# Side-chain swaps in an antibody Fv against the toxin RelE

A phenylalanine on a loop just beyond a helix marks this site on the addiction module toxin RelE from Candidatus Woykebacteria. The starting antibody Fv surrounds it with both chains. All structures and outcomes here come from computational prediction, and none has been tested experimentally.

Target sequence, possibly a single domain: MKIFVDSRIESFLDKLTSVEKARLRRYRKLLEEYGLFLPEPYLKKLGKDLWELRPGNVRILFTGKKDKIIFAHAFY

Starting Fv: VH: EVQLVESGGGLVQPGGSLRLSCAASGYSIDDYAMHWVRQAPGKGLEWIGGIIAVIGSTIFSPKFKGRFTISADTSKNTAYLQMNSLRAEDTAVYYCARLISNGNLLYWGQGTLVTVSS VL: DIQMTQSPSSLSASVGDRVTITCRASSSDSLAPLHWYQQKPGKAPKLLIYSDDDLASGVPSRFSGSRSGTDFTLTISSLQPEDFATYYCQQFDLSKRLLTFGQGTKVEIK

Modelled complex:
């Protein structure tokens, strides 16, 4: 999977703690390597074409097409 | 360079058990999911289940859950399929295959034949 | 429940014919791509088309794939003698988290 980040959430991601950033990097790597075969609690399907990556207390909503994923929203 | 080699197939009696091995080379099984697929003589492909070794996660087709288990030994770079309570309809060639992140099975082993017969 | 219906179950065609094989899945999710495999007798399946329409390495350009909703098509534009084989579609069902195959299509050369 190839992951792209929507520019509108970059400020939120930049403000994460060092620990949160490290966990997000690990979860992002797992998503890149295993795709949507990666199980809960790592990701959760929220609806058609809508998913949530769950690194610790951080939530990242993502969608995409084929092997391309876009991180579209981020929150606690 | 990537190779998958199944072994452990053979003749087994109904009700018996058998463990198949899938030895991987050219990559670490901690990096990619491993899946088991079987094919009965003259029939189509049937997915059994898979494992993500690095996190110890398994998934199964509902048909095989409870009779079959999947494990991995990363020190031997090998995945296993444990088959219990075998029946005649379990007679098939058993393949292991590596799942790529977009959900395709790019690399396959040559298969190992399991025959369940009295 | 994802159920992949692959059709036809078998066909006979002449060298040079255009061959079309269809696969219908229950999911049209954009992150649920479909893949095609070719299998010859006594051999493991070989990836032919991945992610609906991308050719695997070394696959001739006479092979193509397409998608319309839950309908997926494999086309061989001009059938060659080496193309007699059985073809399978495969998808990972994102809702059920199940890997599924079509039942296969046997292509025979007249």

Binder residues carry H: (heavy) or L: (light), target residues have no prefix, and numbering is sequential along each chain. Initially, the heavy chain gathers around that phenylalanine, F37, and the helical Y34, while the light chain reaches L36, K45, W51 and K66. Each mutant is built on, and compared with, the incumbent, the best design so far.

## 1. H:D31H/H:G103H

With H:D31H/H:G103H, the modelled interaction gets stronger. In CDR-H1, H:D31 offers only a backbone hydrogen bond to Y34, whereas histidine bonds to E33 and removes a negative charge near that glutamate. In CDR-H3, H:G103 has no lasting contact, but histidine rests against L36 and hydrogen-bonds to the backbone of L36 and F37. Either swap could account for the gain, and both pass into the new incumbent.

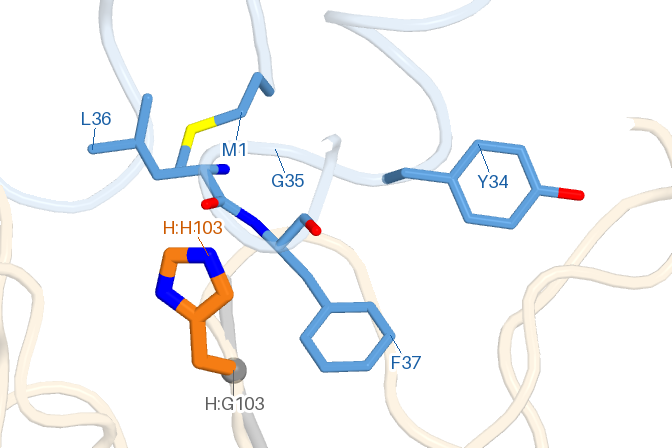
H:G103H near target M1 and Y34 to F37, with the old side chain gray, the new one orange and target residues blue. Dashes in these pictures mark polar contacts in a single prediction; a bond that most other predictions lack is treated as absent in the text.

## 2. H:H31F/L:D54N

The predicted effect of H:H31F/L:D54N is strongly negative. Phenylalanine lacks histidine's polar ring atoms, so it loses the hydrogen bond to E33 and only grazes E33 and Y34. In CDR-L2, neutral asparagine gives up the aspartate's faint contact with K66. H:H103 also loses its bond to F37. Reduced polar pairing is a plausible cause, and the incumbent stays.

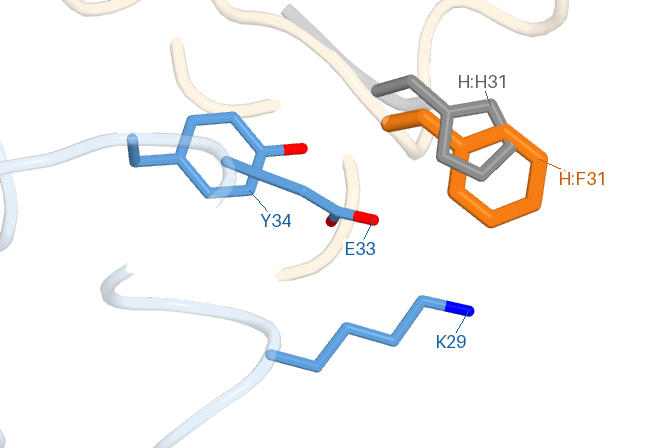
H:H31F beside target K29, E33 and Y34.

## 3. H:H31I/H:Y32W

H:H31I/H:Y32W is predicted to be very harmful and is discarded. Isoleucine trades the E33 hydrogen bond for a backbone bond to Y34, while tryptophan keeps the tyrosine's backbone bond to Y34 and adds nothing. Both hydrophobic replacements of H:H31 thus accompany large setbacks, suggesting that E33 prefers a hydrogen-bond donor, although neither is tested alone.

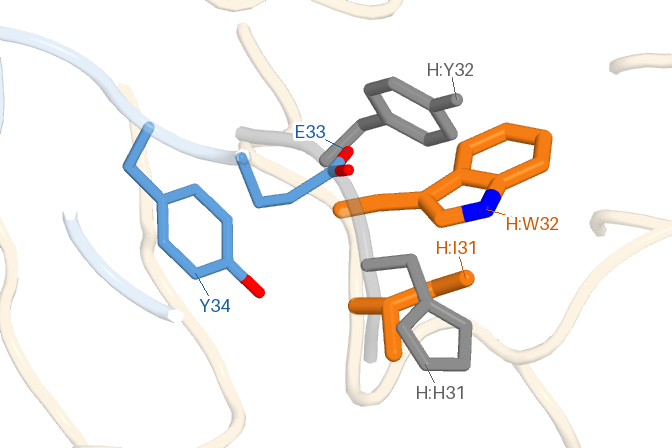
H:H31I and H:Y32W with target E33 and Y34.

## 4. H:I55L/L:L31S

The modelled interaction gets weaker with H:I55L/L:L31S. In CDR-H2, H:I55 touches L30, P39 and Y42, but the differently branched leucine retains only Y42. In CDR-L1, L:L31 lies against L36 and T63 to K65; serine keeps G64 and hydrogen-bonds to D49. The new polar bonds apparently fail to repay the lost nonpolar contact, and neither swap is kept.

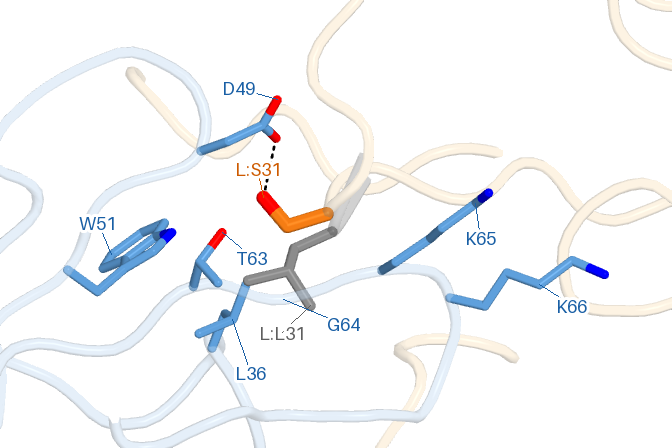
L:L31S among target L36, D49, W51 and T63 to K66.

## 5. L:L31F/L:R97K

For L:L31F/L:R97K, the predicted effect is negative and large. Phenylalanine leaves K65 but reaches M1, W51 and I69, so broader contact is no guarantee of improvement. In CDR-L3, L:R97 hydrogen-bonds to the backbone of L36 and F37 and touches P39, whereas lysine bonds only to the L38 backbone. Crowding by the ring or the altered loop bonding could be responsible. The incumbent stands.

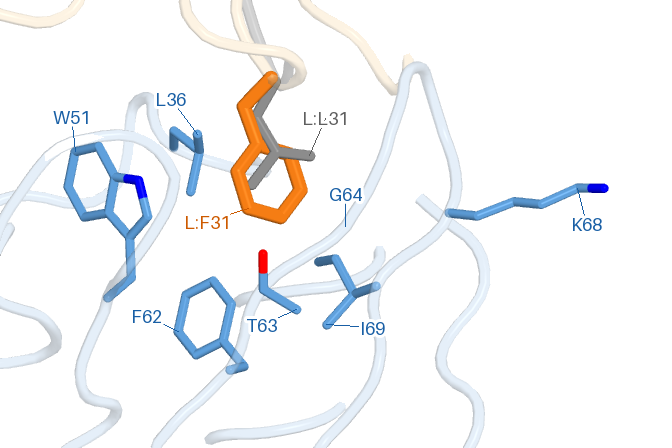
L:L31F with target L36, W51, F62 to G64, K68 and I69.

## 6. H:S57A/L:L31S

H:S57A/L:L31S is predicted to be harmful and is set aside. Alanine in CDR-H2 merely brushes P39, as serine does. L:S31 again exchanges contacts with L36, T63 and K65 for hydrogen bonds to D49. Since mutants 4 and 6 share this swap and fare alike, it is the likelier cause.

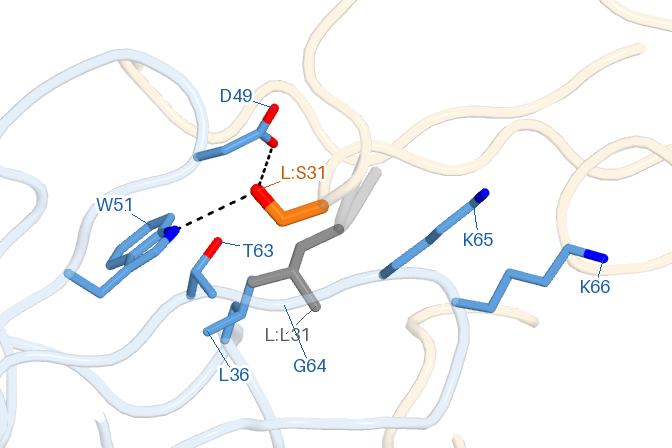
L:L31S shown with target L36, D49, W51 and T63 to K66.

## 7. H:S57W/H:I100T

H:S57W/H:I100T is predicted to be helpful, and both swaps enter the incumbent. Where serine hardly reaches P39, tryptophan lies against both F37 and P39, nonpolar rings well suited to its broad indole. H:100 in CDR-H3 makes no lasting target contact as either isoleucine or threonine. The tryptophan is therefore the more evident explanation, though it is not isolated. The gain comes despite L:R97 losing its bonds to the L36 and F37 backbone.

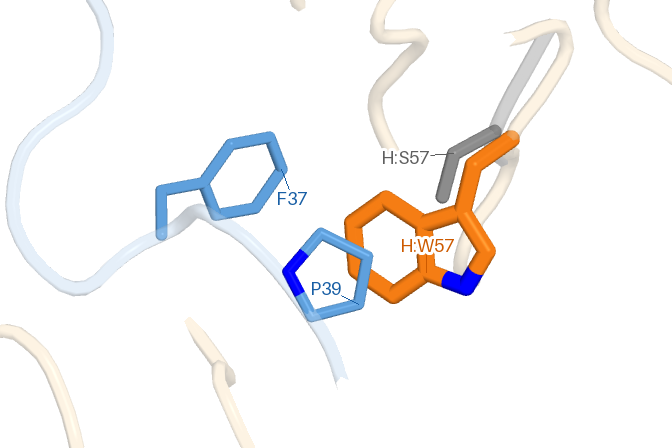
H:S57W beside target F37 and P39.

## 8. L:S28R/L:S30G

With L:S28R/L:S30G, the modelled interaction is essentially unchanged. In CDR-L1, arginine replaces a marginal contact with K48 by a positive charge close to that lysine. Glycine gives up the serine's contacts with D49, K65 and K66, and L:D29 loses both its salt bridge to K45 and its unfavorable proximity to D49. Gains elsewhere, including L:P33 against K66, may compensate. The incumbent is retained.

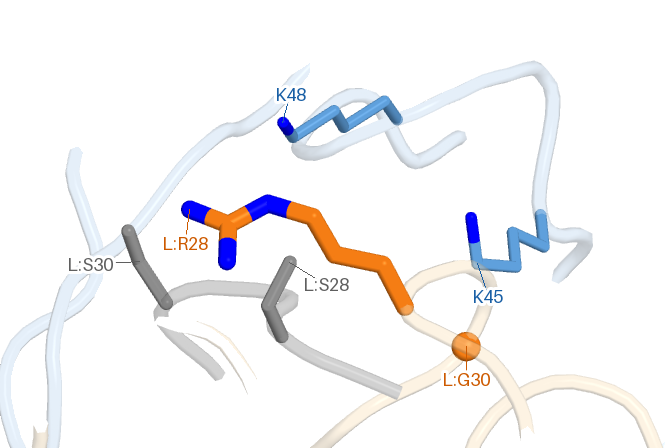
L:S28R and L:S30G near target K45 and K48, with the old binder laid onto the new pose.

## 9. L:A32Y/L:L94D

The predicted effect of L:A32Y/L:L94D is positive. L:A32 in CDR-L1 makes no stable contact, but tyrosine spans L36 and K66 and hydrogen-bonds to the K66 backbone. In CDR-L3, aspartate preserves the leucine's contacts with L36 and W51 while turning simple contact with K45 into a salt bridge, which L:D29 relinquishes. Both swaps suit a surface that mixes nonpolar groups with lysines, and they are carried forward together.

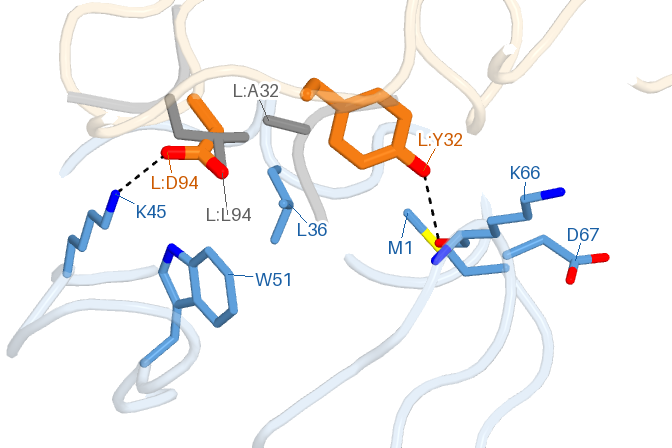
L:A32Y and L:L94D with target M1, L36, K45, W51, K66 and D67.

## 10. L:D54E/L:R97K

L:D54E/L:R97K is predicted to be harmless but brings no gain, so the incumbent remains. Glutamate maintains the aspartate's salt bridge to K66. L:R97 now bonds to the backbone of L36, L38 and L43; lysine keeps the L36 and L38 bonds and the F37 contact, but loses L43 and P39. This tolerance casts suspicion on L:L31F in mutant 5, although the backgrounds differ.

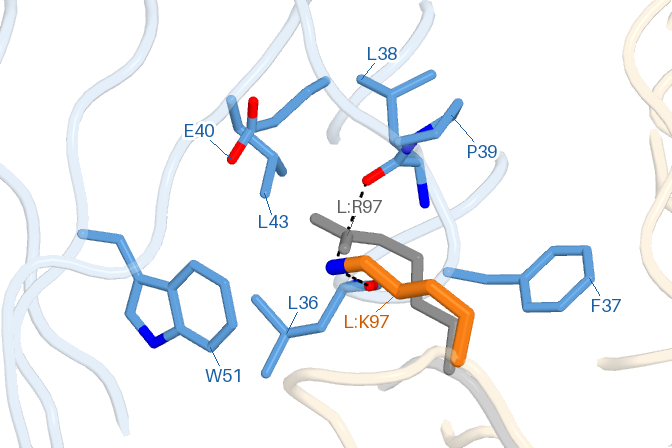
L:R97K beside target L36 to E40, L43 and W51.

## 11. H:W57L/H:S101L

The modelled interaction gets much weaker with H:W57L/H:S101L, and the mutant is dropped. Leucine at H:57 touches P39 and Y42 but abandons F37. In CDR-H3, H:S101 hydrogen-bonds to the M1 backbone; leucine replaces that bond with contacts to M1, E33 and Y34, while H:Y32 loses its bond to Y34. Reduced coverage of F37 and extra bulk at the helix end may both contribute.

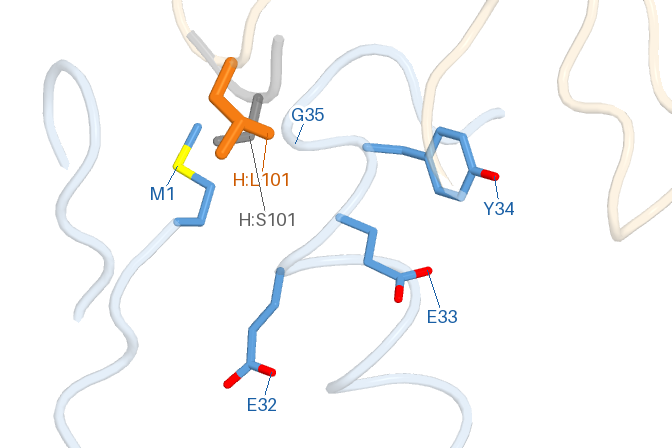
H:S101L near target M1 and E32 to G35.

## 12. H:A33Y/H:N102F

H:A33Y/H:N102F has a strongly negative predicted effect and is not retained. H:A33 in CDR-H1 fits against both Y34 and F37, while H:N102 in CDR-H3 only skims K66 and D67. The mutant cannot be placed reliably on the target, so its contacts are unknown. One inference is that tyrosine overfills the alanine's space.

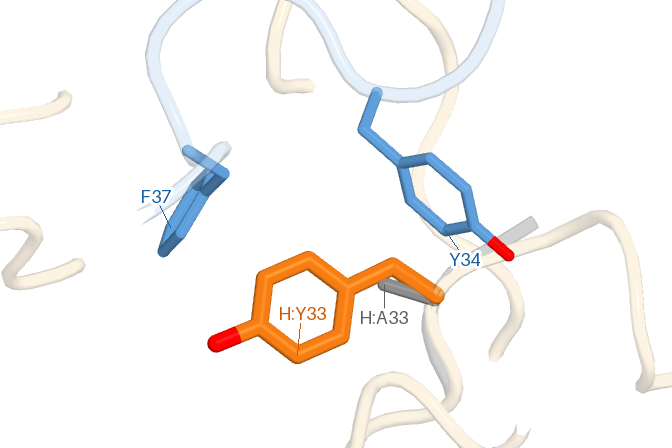
H:A33Y with target Y34 and F37.

## 13. H:I52T/L:D54Y

Under H:I52T/L:D54Y, the modelled interaction gets far weaker. H:I52 in CDR-H2 bridges Y34 and F37, but the smaller, more polar threonine reaches only Y34. Tyrosine at L:54 touches K66 without the aspartate's salt bridge, and L:Y32 no longer rests against that lysine. Lost nonpolar contact and lost charge pairing are both credible causes. The incumbent holds.

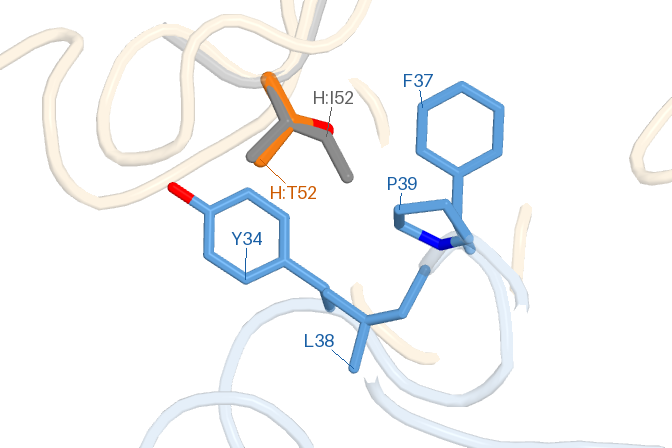
H:I52T near target Y34 and F37 to P39.

## 14. H:L99Y/L:F92G

H:L99Y/L:F92G is predicted to be highly harmful. Tyrosine in CDR-H3 still touches F37, as leucine does, but glycine in CDR-L3 removes the ring that meets L36 and F37. H:H103 also loses its F37 contact and its backbone bonds to this loop. Polar gains at K45 and K48 apparently cannot offset this disruption at the center, and both swaps are discarded.

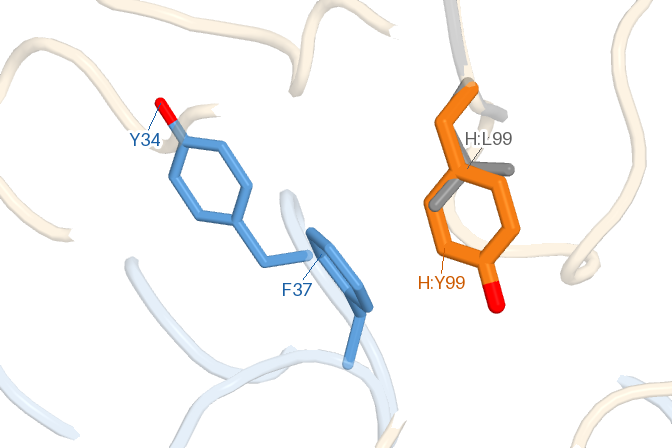
H:L99Y beside target Y34 and F37.

## 15. L:D53Q/L:D94F

A large negative effect is predicted for L:D53Q/L:D94F. In CDR-L2, glutamine scarcely reaches K66, where aspartate forms a salt bridge. Phenylalanine at L:94 keeps L36 and W51 but cannot pair with K45. L:S30 and L:S51 also lose hydrogen bonds to K45 and K66, respectively. Removing acidic partners from both lysines probably explains the decline, and the incumbent is kept.

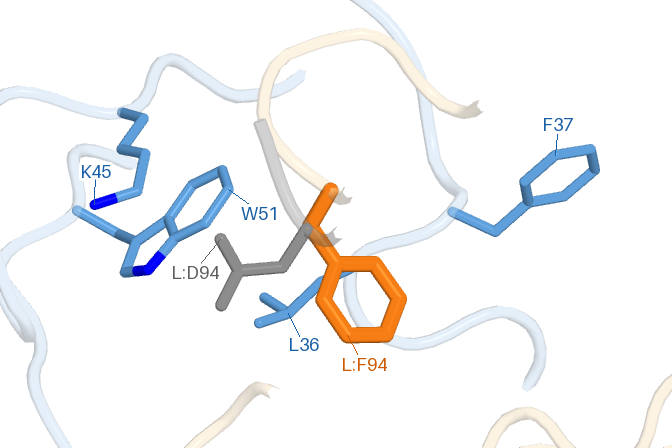
L:D94F with target L36, F37, K45 and W51.

## 16. H:A33W/H:S101R

With H:A33W/H:S101R, the modelled interaction gets much weaker, and the incumbent stays. Large side chains replace the alanine against Y34 and F37 and the serine bonded to M1. No dependable binding arrangement emerges, so new contacts cannot be assigned. Together with mutants 11 and 12, this suggests limited room at these positions.

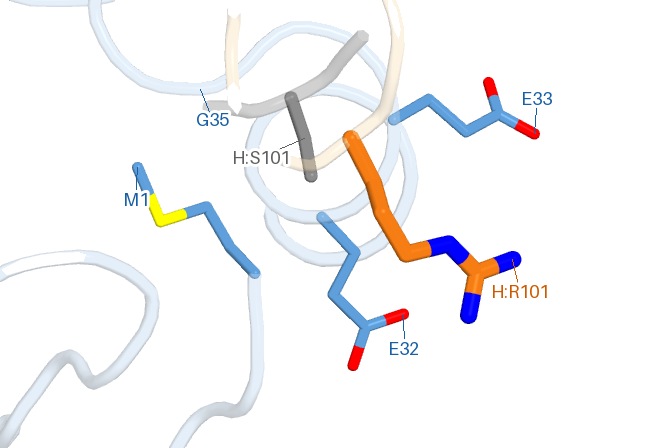
H:S101R near target M1, E32, E33 and G35, with the mutant laid onto the earlier design's pose.

## The resulting design

Mutant 9 is the best overall, carrying H:D31H/H:S57W/H:I100T/H:G103H/L:A32Y/L:L94D. Its modelled interaction is much stronger than that of the starting Fv, and its interface is predicted with confidence.

Final Fv: VH: EVQLVESGGGLVQPGGSLRLSCAASGYSIDHYAMHWVRQAPGKGLEWIGGIIAVIGWTIFSPKFKGRFTISADTSKNTAYLQMNSLRAEDTAVYYCARLTSNHNLLYWGQGTLVTVSS VL: DIQMTQSPSSLSASVGDRVTITCRASSSDSLYPLHWYQQKPGKAPKLLIYSDDDLASGVPSRFSGSRSGTDFTLTISSLQPEDFATYYCQQFDDSKRLLTFGQGTKVEIK

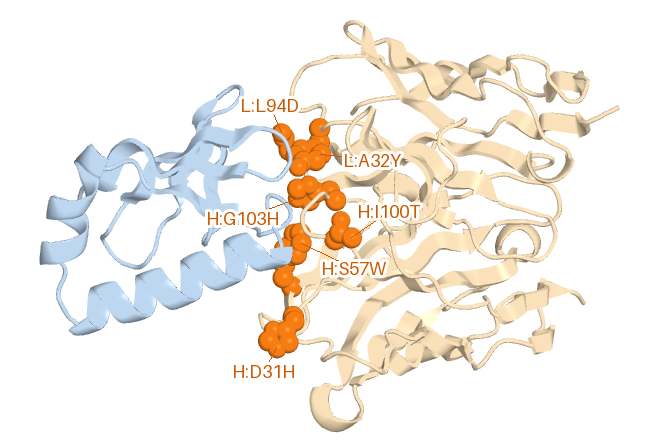
The whole final complex, with the target pale blue, the binder pale orange and side chains that differ from the start as orange spheres.

## What the predictions favor

Because swaps come in pairs, preferences at individual positions remain inferences. The predictions favor enclosing F37 and its neighbors Y34, L36 and P39 with aliphatic side chains at H:52, H:55 and H:99 and aromatic ones at H:57 and L:92, while H:33 stays small.

Around this core, they favor hydrogen-bond donors: histidine at H:31 for E33, serine at H:101 for the M1 backbone, and histidine at H:103 plus arginine or lysine at L:97 for the backbone of the F37 loop. The target's lysines are best met by acids, with L:D94 facing K45, and L:D53 and either aspartate or glutamate at L:54 facing K66. Tyrosine at L:32 links L36 to K66.

The models argue against bulk at H:33 or H:101, hydrophobic replacements at H:31, smaller side chains around F37 and neutralizing the lysines' acidic partners. They also favor leaving L:L31 as leucine rather than serine or phenylalanine, although it is not among the final design's steady contacts.